Designing a minibinder against a ribonuclease P protein

A leucine on a helix, set among lysines and a glutamate, marks the binding site on the target, the ribonuclease P protein component from Candidatus Nealsonbacteria. The binder is a helical miniprotein of 70 residues. Every structure and binding outcome described here is computed, not measured.

Target sequence: MLPKINRLKKKKDFEHVLKQGRGLKDGFLSLKFAQNGRDSTRFGFVVGRKVSSKAVIRNKIKRRLRELARVRLGEIKKGFDVVVVAGKGAGVENKEATATIFNHLIIKLLN

Starting binder sequence: EEEEEEEVIRIFRRNAPEIVAEFQEAFDNLANGPPEEAEKAWKEIGKLVGKVKKVLNDDQFALLLDFLAD

At the start, binder helix 2 lies against the target's strands, helix 3 sets W42 between those strands and target L18, and helix 4 covers target F14. Each candidate modifies the best design so far, and its substitutions are carried forward only if it improves on that design. Residues belong to the binder unless marked as the target's.

As a result of F27L/A38E/F61Y, predicted affinity decreases sharply. Beforehand, F27 rests on target V46 and V85, F61 rests on target K11 and F14, and A38 has no consistent partner. The candidate cannot be placed reliably. Removing one ring and adding a hydroxyl to another may disturb nonpolar packing, but the effects cannot be separated.

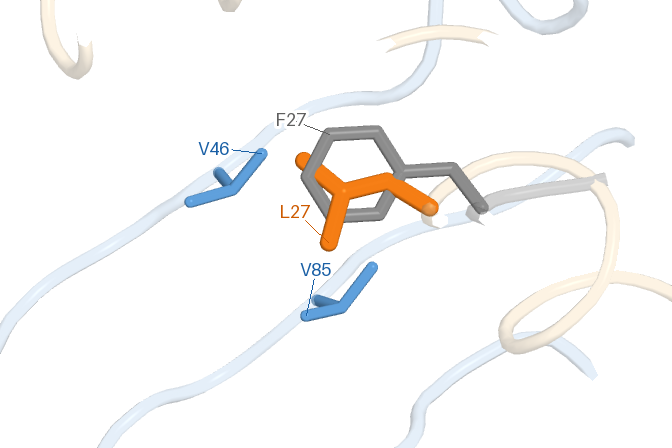
F27L beside target V46 and V85, with the old side chain gray, the new one orange and target residues blue. In every panel, a dashed line is a polar contact in that particular model; some don't hold up in repeat predictions, and the text doesn't count them.

Next comes L30W/G46V/D58Y, and the predicted verdict is a large loss. L30 originally lies on target S30 and V85, G46 grazes the target helix around L18, and D58 hydrogen-bonds to the backbone of target K11. No dependable pose emerges. Every replacement is bulkier, so crowding is a plausible cause.

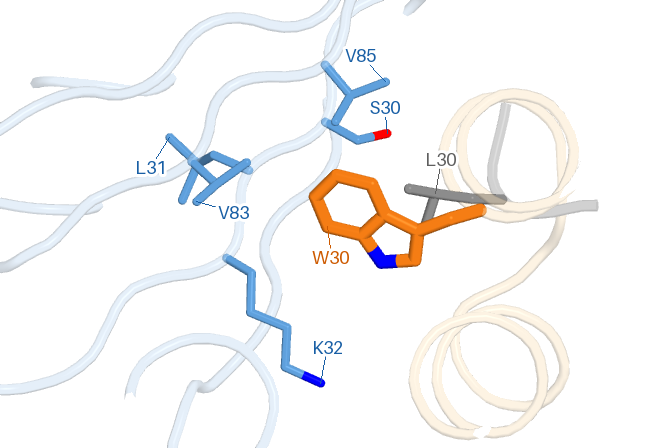
L30W among target S30, L31, K32, V83 and V85.

One would expect the A38R/F61A variant, compared with the best design so far, to bind the target more weakly. Alanine removes the ring that covers target K11 and F14, while arginine adds positive charge near a basic surface. Either could hurt, and the pose is too uncertain to say which.

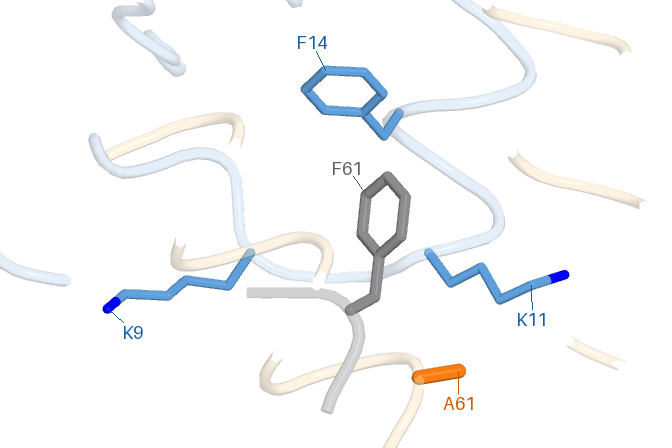
F61A with target K9, K11 and F14.

Model output for W42Y/F61D/L68W is severely impaired binding. W42 ordinarily nestles against target L18, S30, L31, K32, V83 and V85, whereas L68 makes no regular contact. The candidate has no trustworthy placement. A smaller ring at 42 and a carboxylate in place of the ring facing target F14 are both suspects.

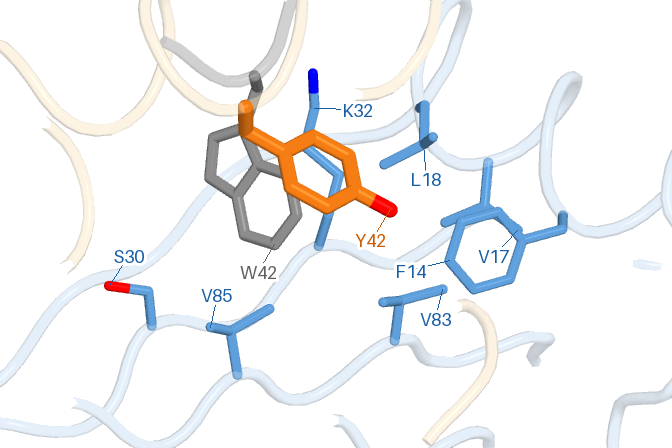
W42Y laid onto the earlier design's pose, near target F14, L18, S30, K32 and V85.

With E39D in place, predicted binding stays about level. The shorter acid on helix 3 gives up the salt bridge to target K32. Elsewhere, A31 loses its backbone hydrogen bond to target K25 and F61 picks up target K10. The bridge seems to matter little, as is common for exposed ion pairs, and E39 stays.

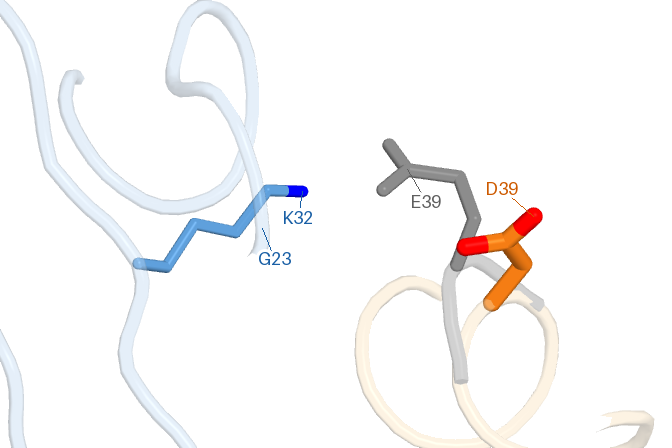
E39D with target G23 and K32.

As a result of K53V, predicted affinity increases greatly. The lysine on helix 3 forms a salt bridge with target E15. Valine gives that up, still packs against target K11 and E15, and adds a backbone hydrogen bond to that lysine. F27 also reaches target L18, and A38 target K25. A short, uncharged side chain probably lets target K11 settle without repulsion. K53V is carried forward.

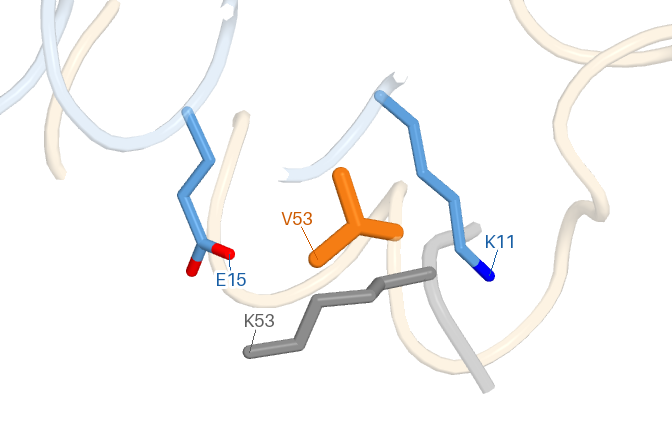
K53V with target K11 and E15.

For G50R/D70Y, the predicted verdict is a loss. Both positions previously only skim the target. Now R50 lies against target E15 and the backbone of Y70 hydrogen-bonds to target R58, but F27 leaves target L18 and A38 leaves target K25. The new contacts may not repay the lost packing.

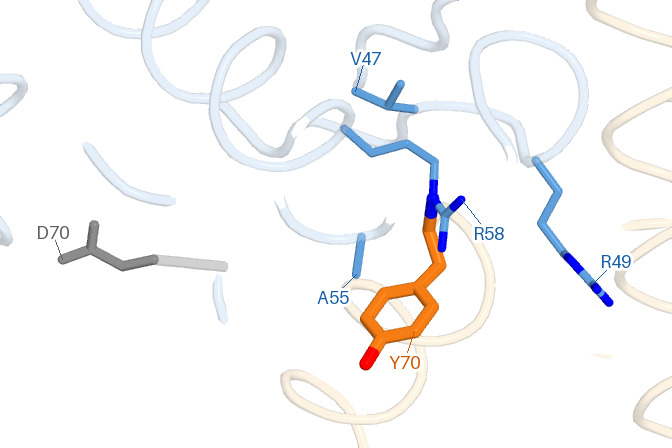
D70Y, with the old binder laid onto the new pose, near target V47, R49, A55 and R58.

The D58Y/F67Y variant is expected to bind much more weakly than the best design so far. D58 on helix 4 bonds to the backbone of target K11, F67 has no lasting contact, and the candidate finds no convincing pose. A small acid plausibly suits this lysine-rich stretch better than tyrosine, although D58Y is not tested alone.

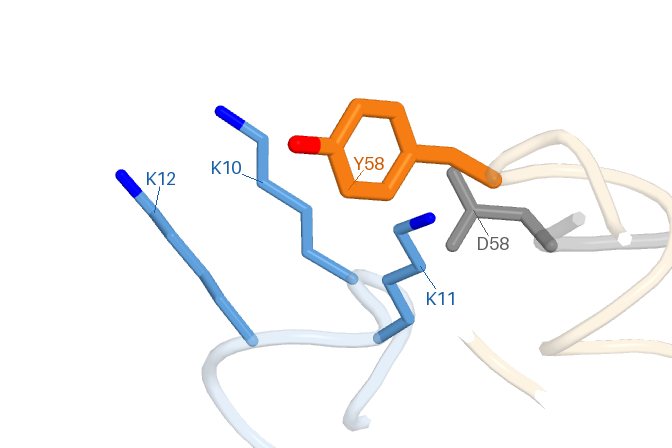
D58Y with target K10, K11 and K12.

Model output for E2D/P35L/L56V is improved binding. On helix 3, L35 packs against target K25, which proline only brushes. V56 preserves the loop's backbone hydrogen bond to target K11, position 2 remains unengaged, and L65 gains target V46. Leucine against the lysine's nonpolar stem is a possible explanation, though it is not isolated. All three substitutions are kept.

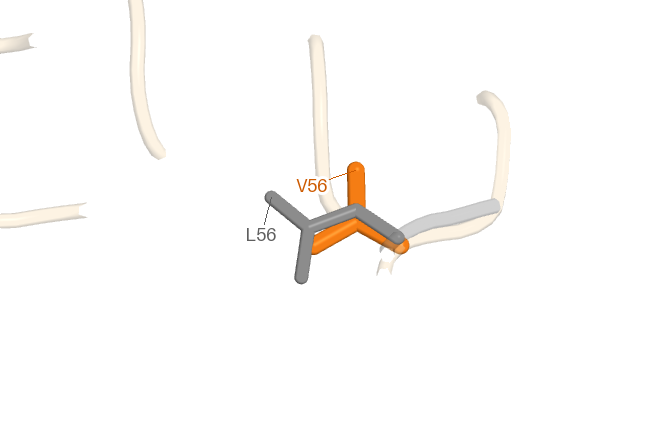
L56V, with no target residue close enough to be drawn.

With W42D/G50Y in place, predicted binding falls steeply. D42 forms a salt bridge with target K32 but abandons tryptophan's contacts with target L18, G23, S30, L31 and V85. Y50 hardly meets the target, and L30 lets go of target K25 and V85. An ion pair appears to be a poor exchange for broad packing.

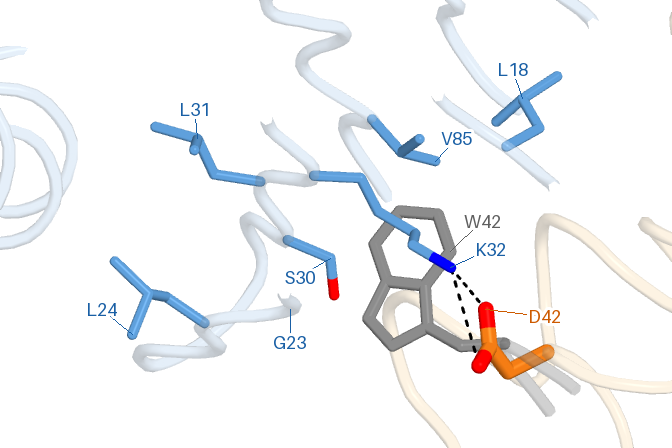
W42D among target L18, G23, S30, L31, K32 and V85.

As a result of D70N, predicted affinity roughly holds. The terminal aspartate only grazes target R49, whereas asparagine lies on target R58 and hydrogen-bonds to it through the backbone. Meanwhile D28 loses its salt bridge to target R49 and W42 slips off target V85. Gains and losses seem to cancel, and the candidate is set aside.

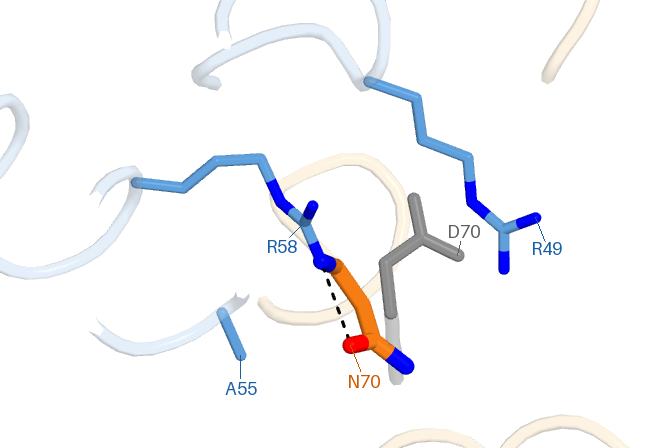
D70N, with the old binder laid onto the new pose, near target R49, A55 and R58.

The computed verdict on L65A is a loss. Leucine on helix 4 spans target F14 and V46, while alanine scarcely reaches the surface, and neighbouring D66 loses its salt bridge to target K62. This lone substitution suggests that the patch needs a sizeable hydrophobic side chain to cover it.

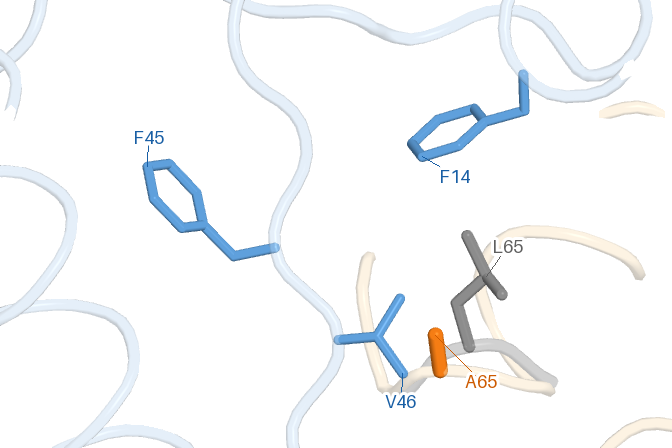
L65A with target F14, F45 and V46.

One would expect W42V to bind the target far more weakly than the best design so far. Tryptophan stretches from target L18 across to the strand residues S30, L31, K32 and V85, and with valine no reliable pose remains. Since nothing else changes, hydrophobicity alone appears insufficient here without the broad indole ring.

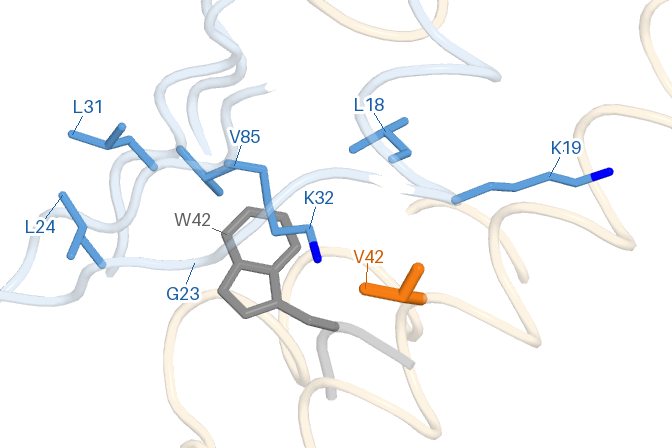
W42V among target L18, G23, L31, K32 and V85.

Model output for A31L/G50T is improved binding. On helix 2, L31 trades alanine's backbone bond to target K25 for packing on target V85 and G87. T50 hydrogen-bonds to target E15 and K19, which glycine hardly reaches. Helix 1 also engages, with D2 bonding to the backbone of target A55 and E5 pairing with target R49 and R58, although F27 loses some packing. The gain could come from either site, and both substitutions are carried forward.

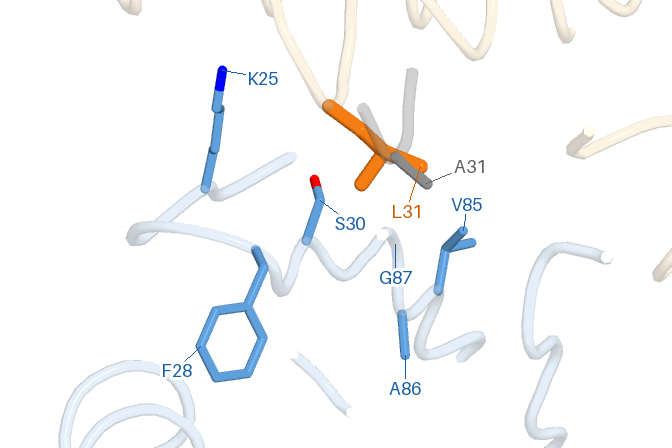
A31L near target K25, S30, V85 and G87.

With N32Q/V49S/D66Q in place, predicted binding falls sharply. Position 32 stays marginal, and S49 keeps target L18 but loses target E15. D66 has salt bridges to target R58 and K62 and hydrogen bonds to the backbone of target V47 and R49, whereas Q66 offers only a hydrogen bond to target K62. The E5 bridges also vanish. Lost negative charge is a likely contributor, alongside reduced packing at 49.

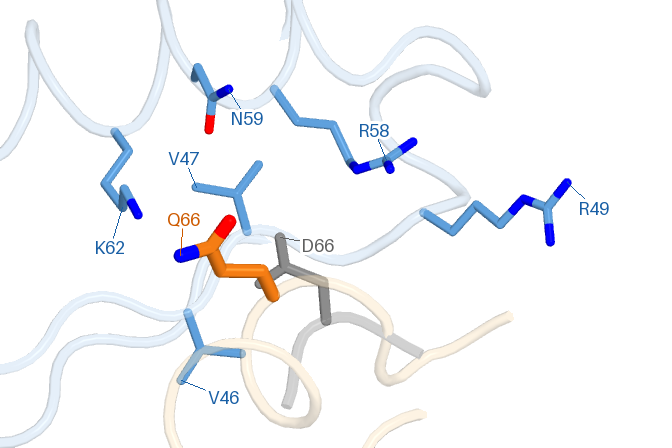
D66Q near target V47, R49, R58 and K62.

As a result of E5D/V49F, predicted affinity decreases greatly. D5 loses glutamate's bridges to target R49 and R58, and F49 touches target L18 but no longer E15. The binder shifts, and E6 and I9 part from target R49. The acid may be too short, the ring too large for valine's place, or both.

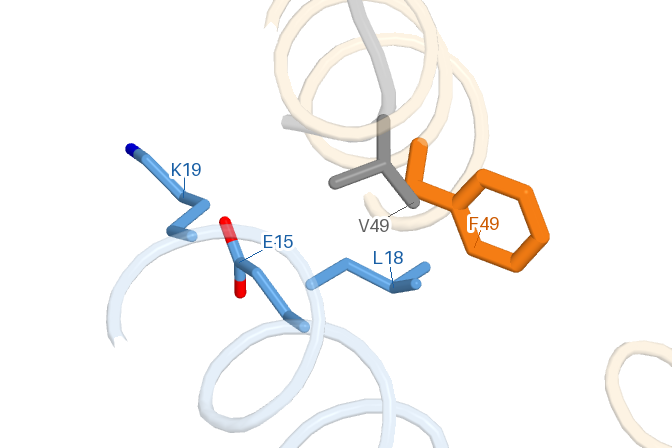
V49F with target E15, L18 and K19.

For W42Y/V56F, the predicted verdict is a large loss. Tyrosine retains the hydrogen bond to target S30 and contact with target L18 and K32, but not with target L31 and V85. F56 keeps the backbone bond to target K11. Poorer coverage of the strands would fit the other replacements of W42, though added bulk at 56 may contribute.

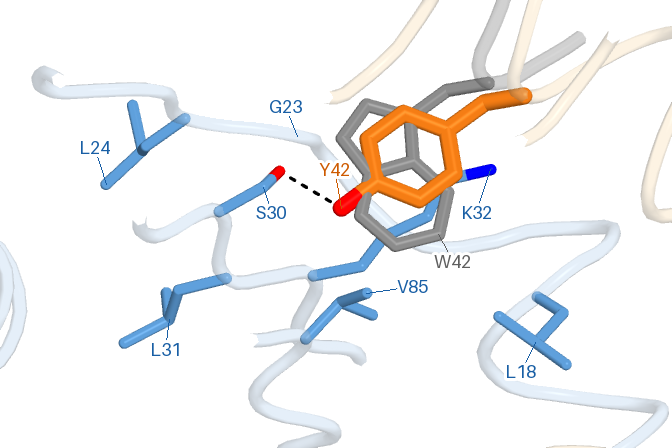
W42Y among target L18, G23, S30, L31, K32 and V85.

One would expect D70N, now on a design carrying A31L/G50T, to bind the target more tightly. Here D70 lies on target R49 and bonds to the backbone of target K50, while N70 simply packs against that lysine. These contacts do not explain the gain, but the earlier neutral result suggests that the effect depends on the surrounding design. D70N is kept.

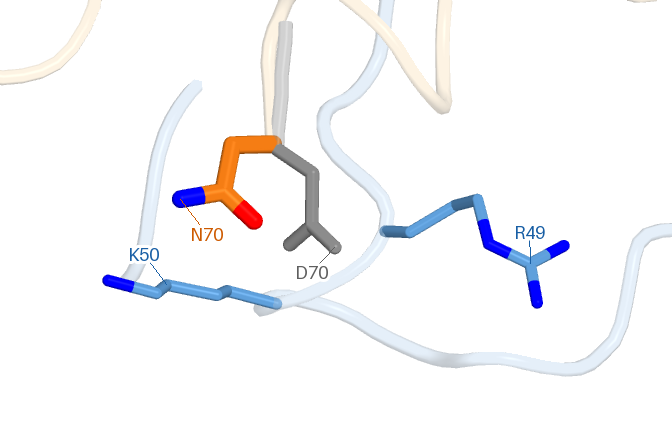
D70N with target R49 and K50.

Model output for E5M is severely impaired binding. Methionine rests on target R49 but cannot reproduce glutamate's salt bridges to target R49 and R58. D2 takes up target R58, while D66 loses it and I9 loses target R49. Together with the E5D candidate, this suggests that position 5 needs both charge and reach.

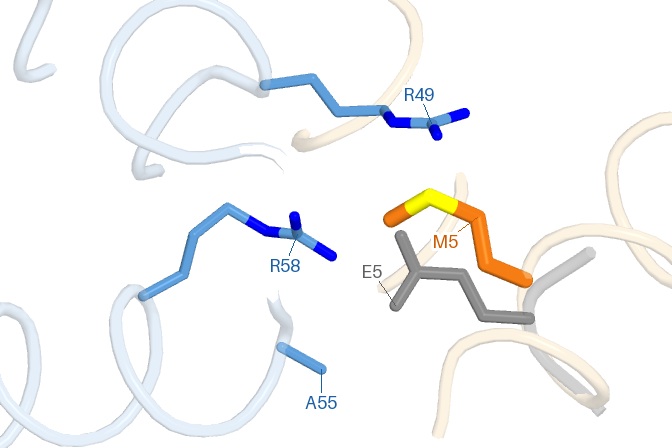
E5M with target R49, A55 and R58.

The best design overall carries E2D/A31L/P35L/G50T/K53V/L56V/D70N. It is predicted to bind far better than the starting design, and its interface is modelled with confidence.

Final binder sequence: EDEEEEEVIRIFRRNAPEIVAEFQEAFDNLLNGPLEEAEKAWKEIGKLVTKVVKVVNDDQFALLLDFLAN

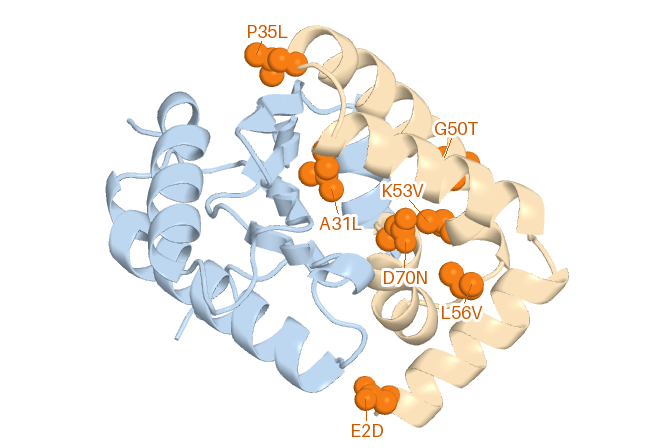
The whole final complex, with the target pale blue, the binder pale orange and side chains that differ from the start as orange spheres.

The predictions favor a binder with a hydrophobic centre, built on tryptophan at 42 between target L18 and the strands, and leucine at 65 over target F14 and V46. Around it, F27 and L31 cover target V85, F61 covers target F14, V49 meets target L18, and L35 lies along target K25, though the evidence for these comes from combined substitutions. Near target K11 and E15, compact uncharged residues are favored, most clearly valine at 53 and possibly threonine at 50.

At the basic edges, the predictions favor well-placed acids: glutamate at 5 for target R49 and R58 and, less directly shown, aspartate at 66 for target R58 and K62 and at 58 for the backbone of target K11. Charge does not help everywhere, since the bridge from 39 appears dispensable and neutral asparagine is preferred at 70 in the final setting. The changes to avoid are shrinking W42 or L65, neutralizing E5 and, more tentatively, replacing F61 or D66 or adding bulk at 49 or 58.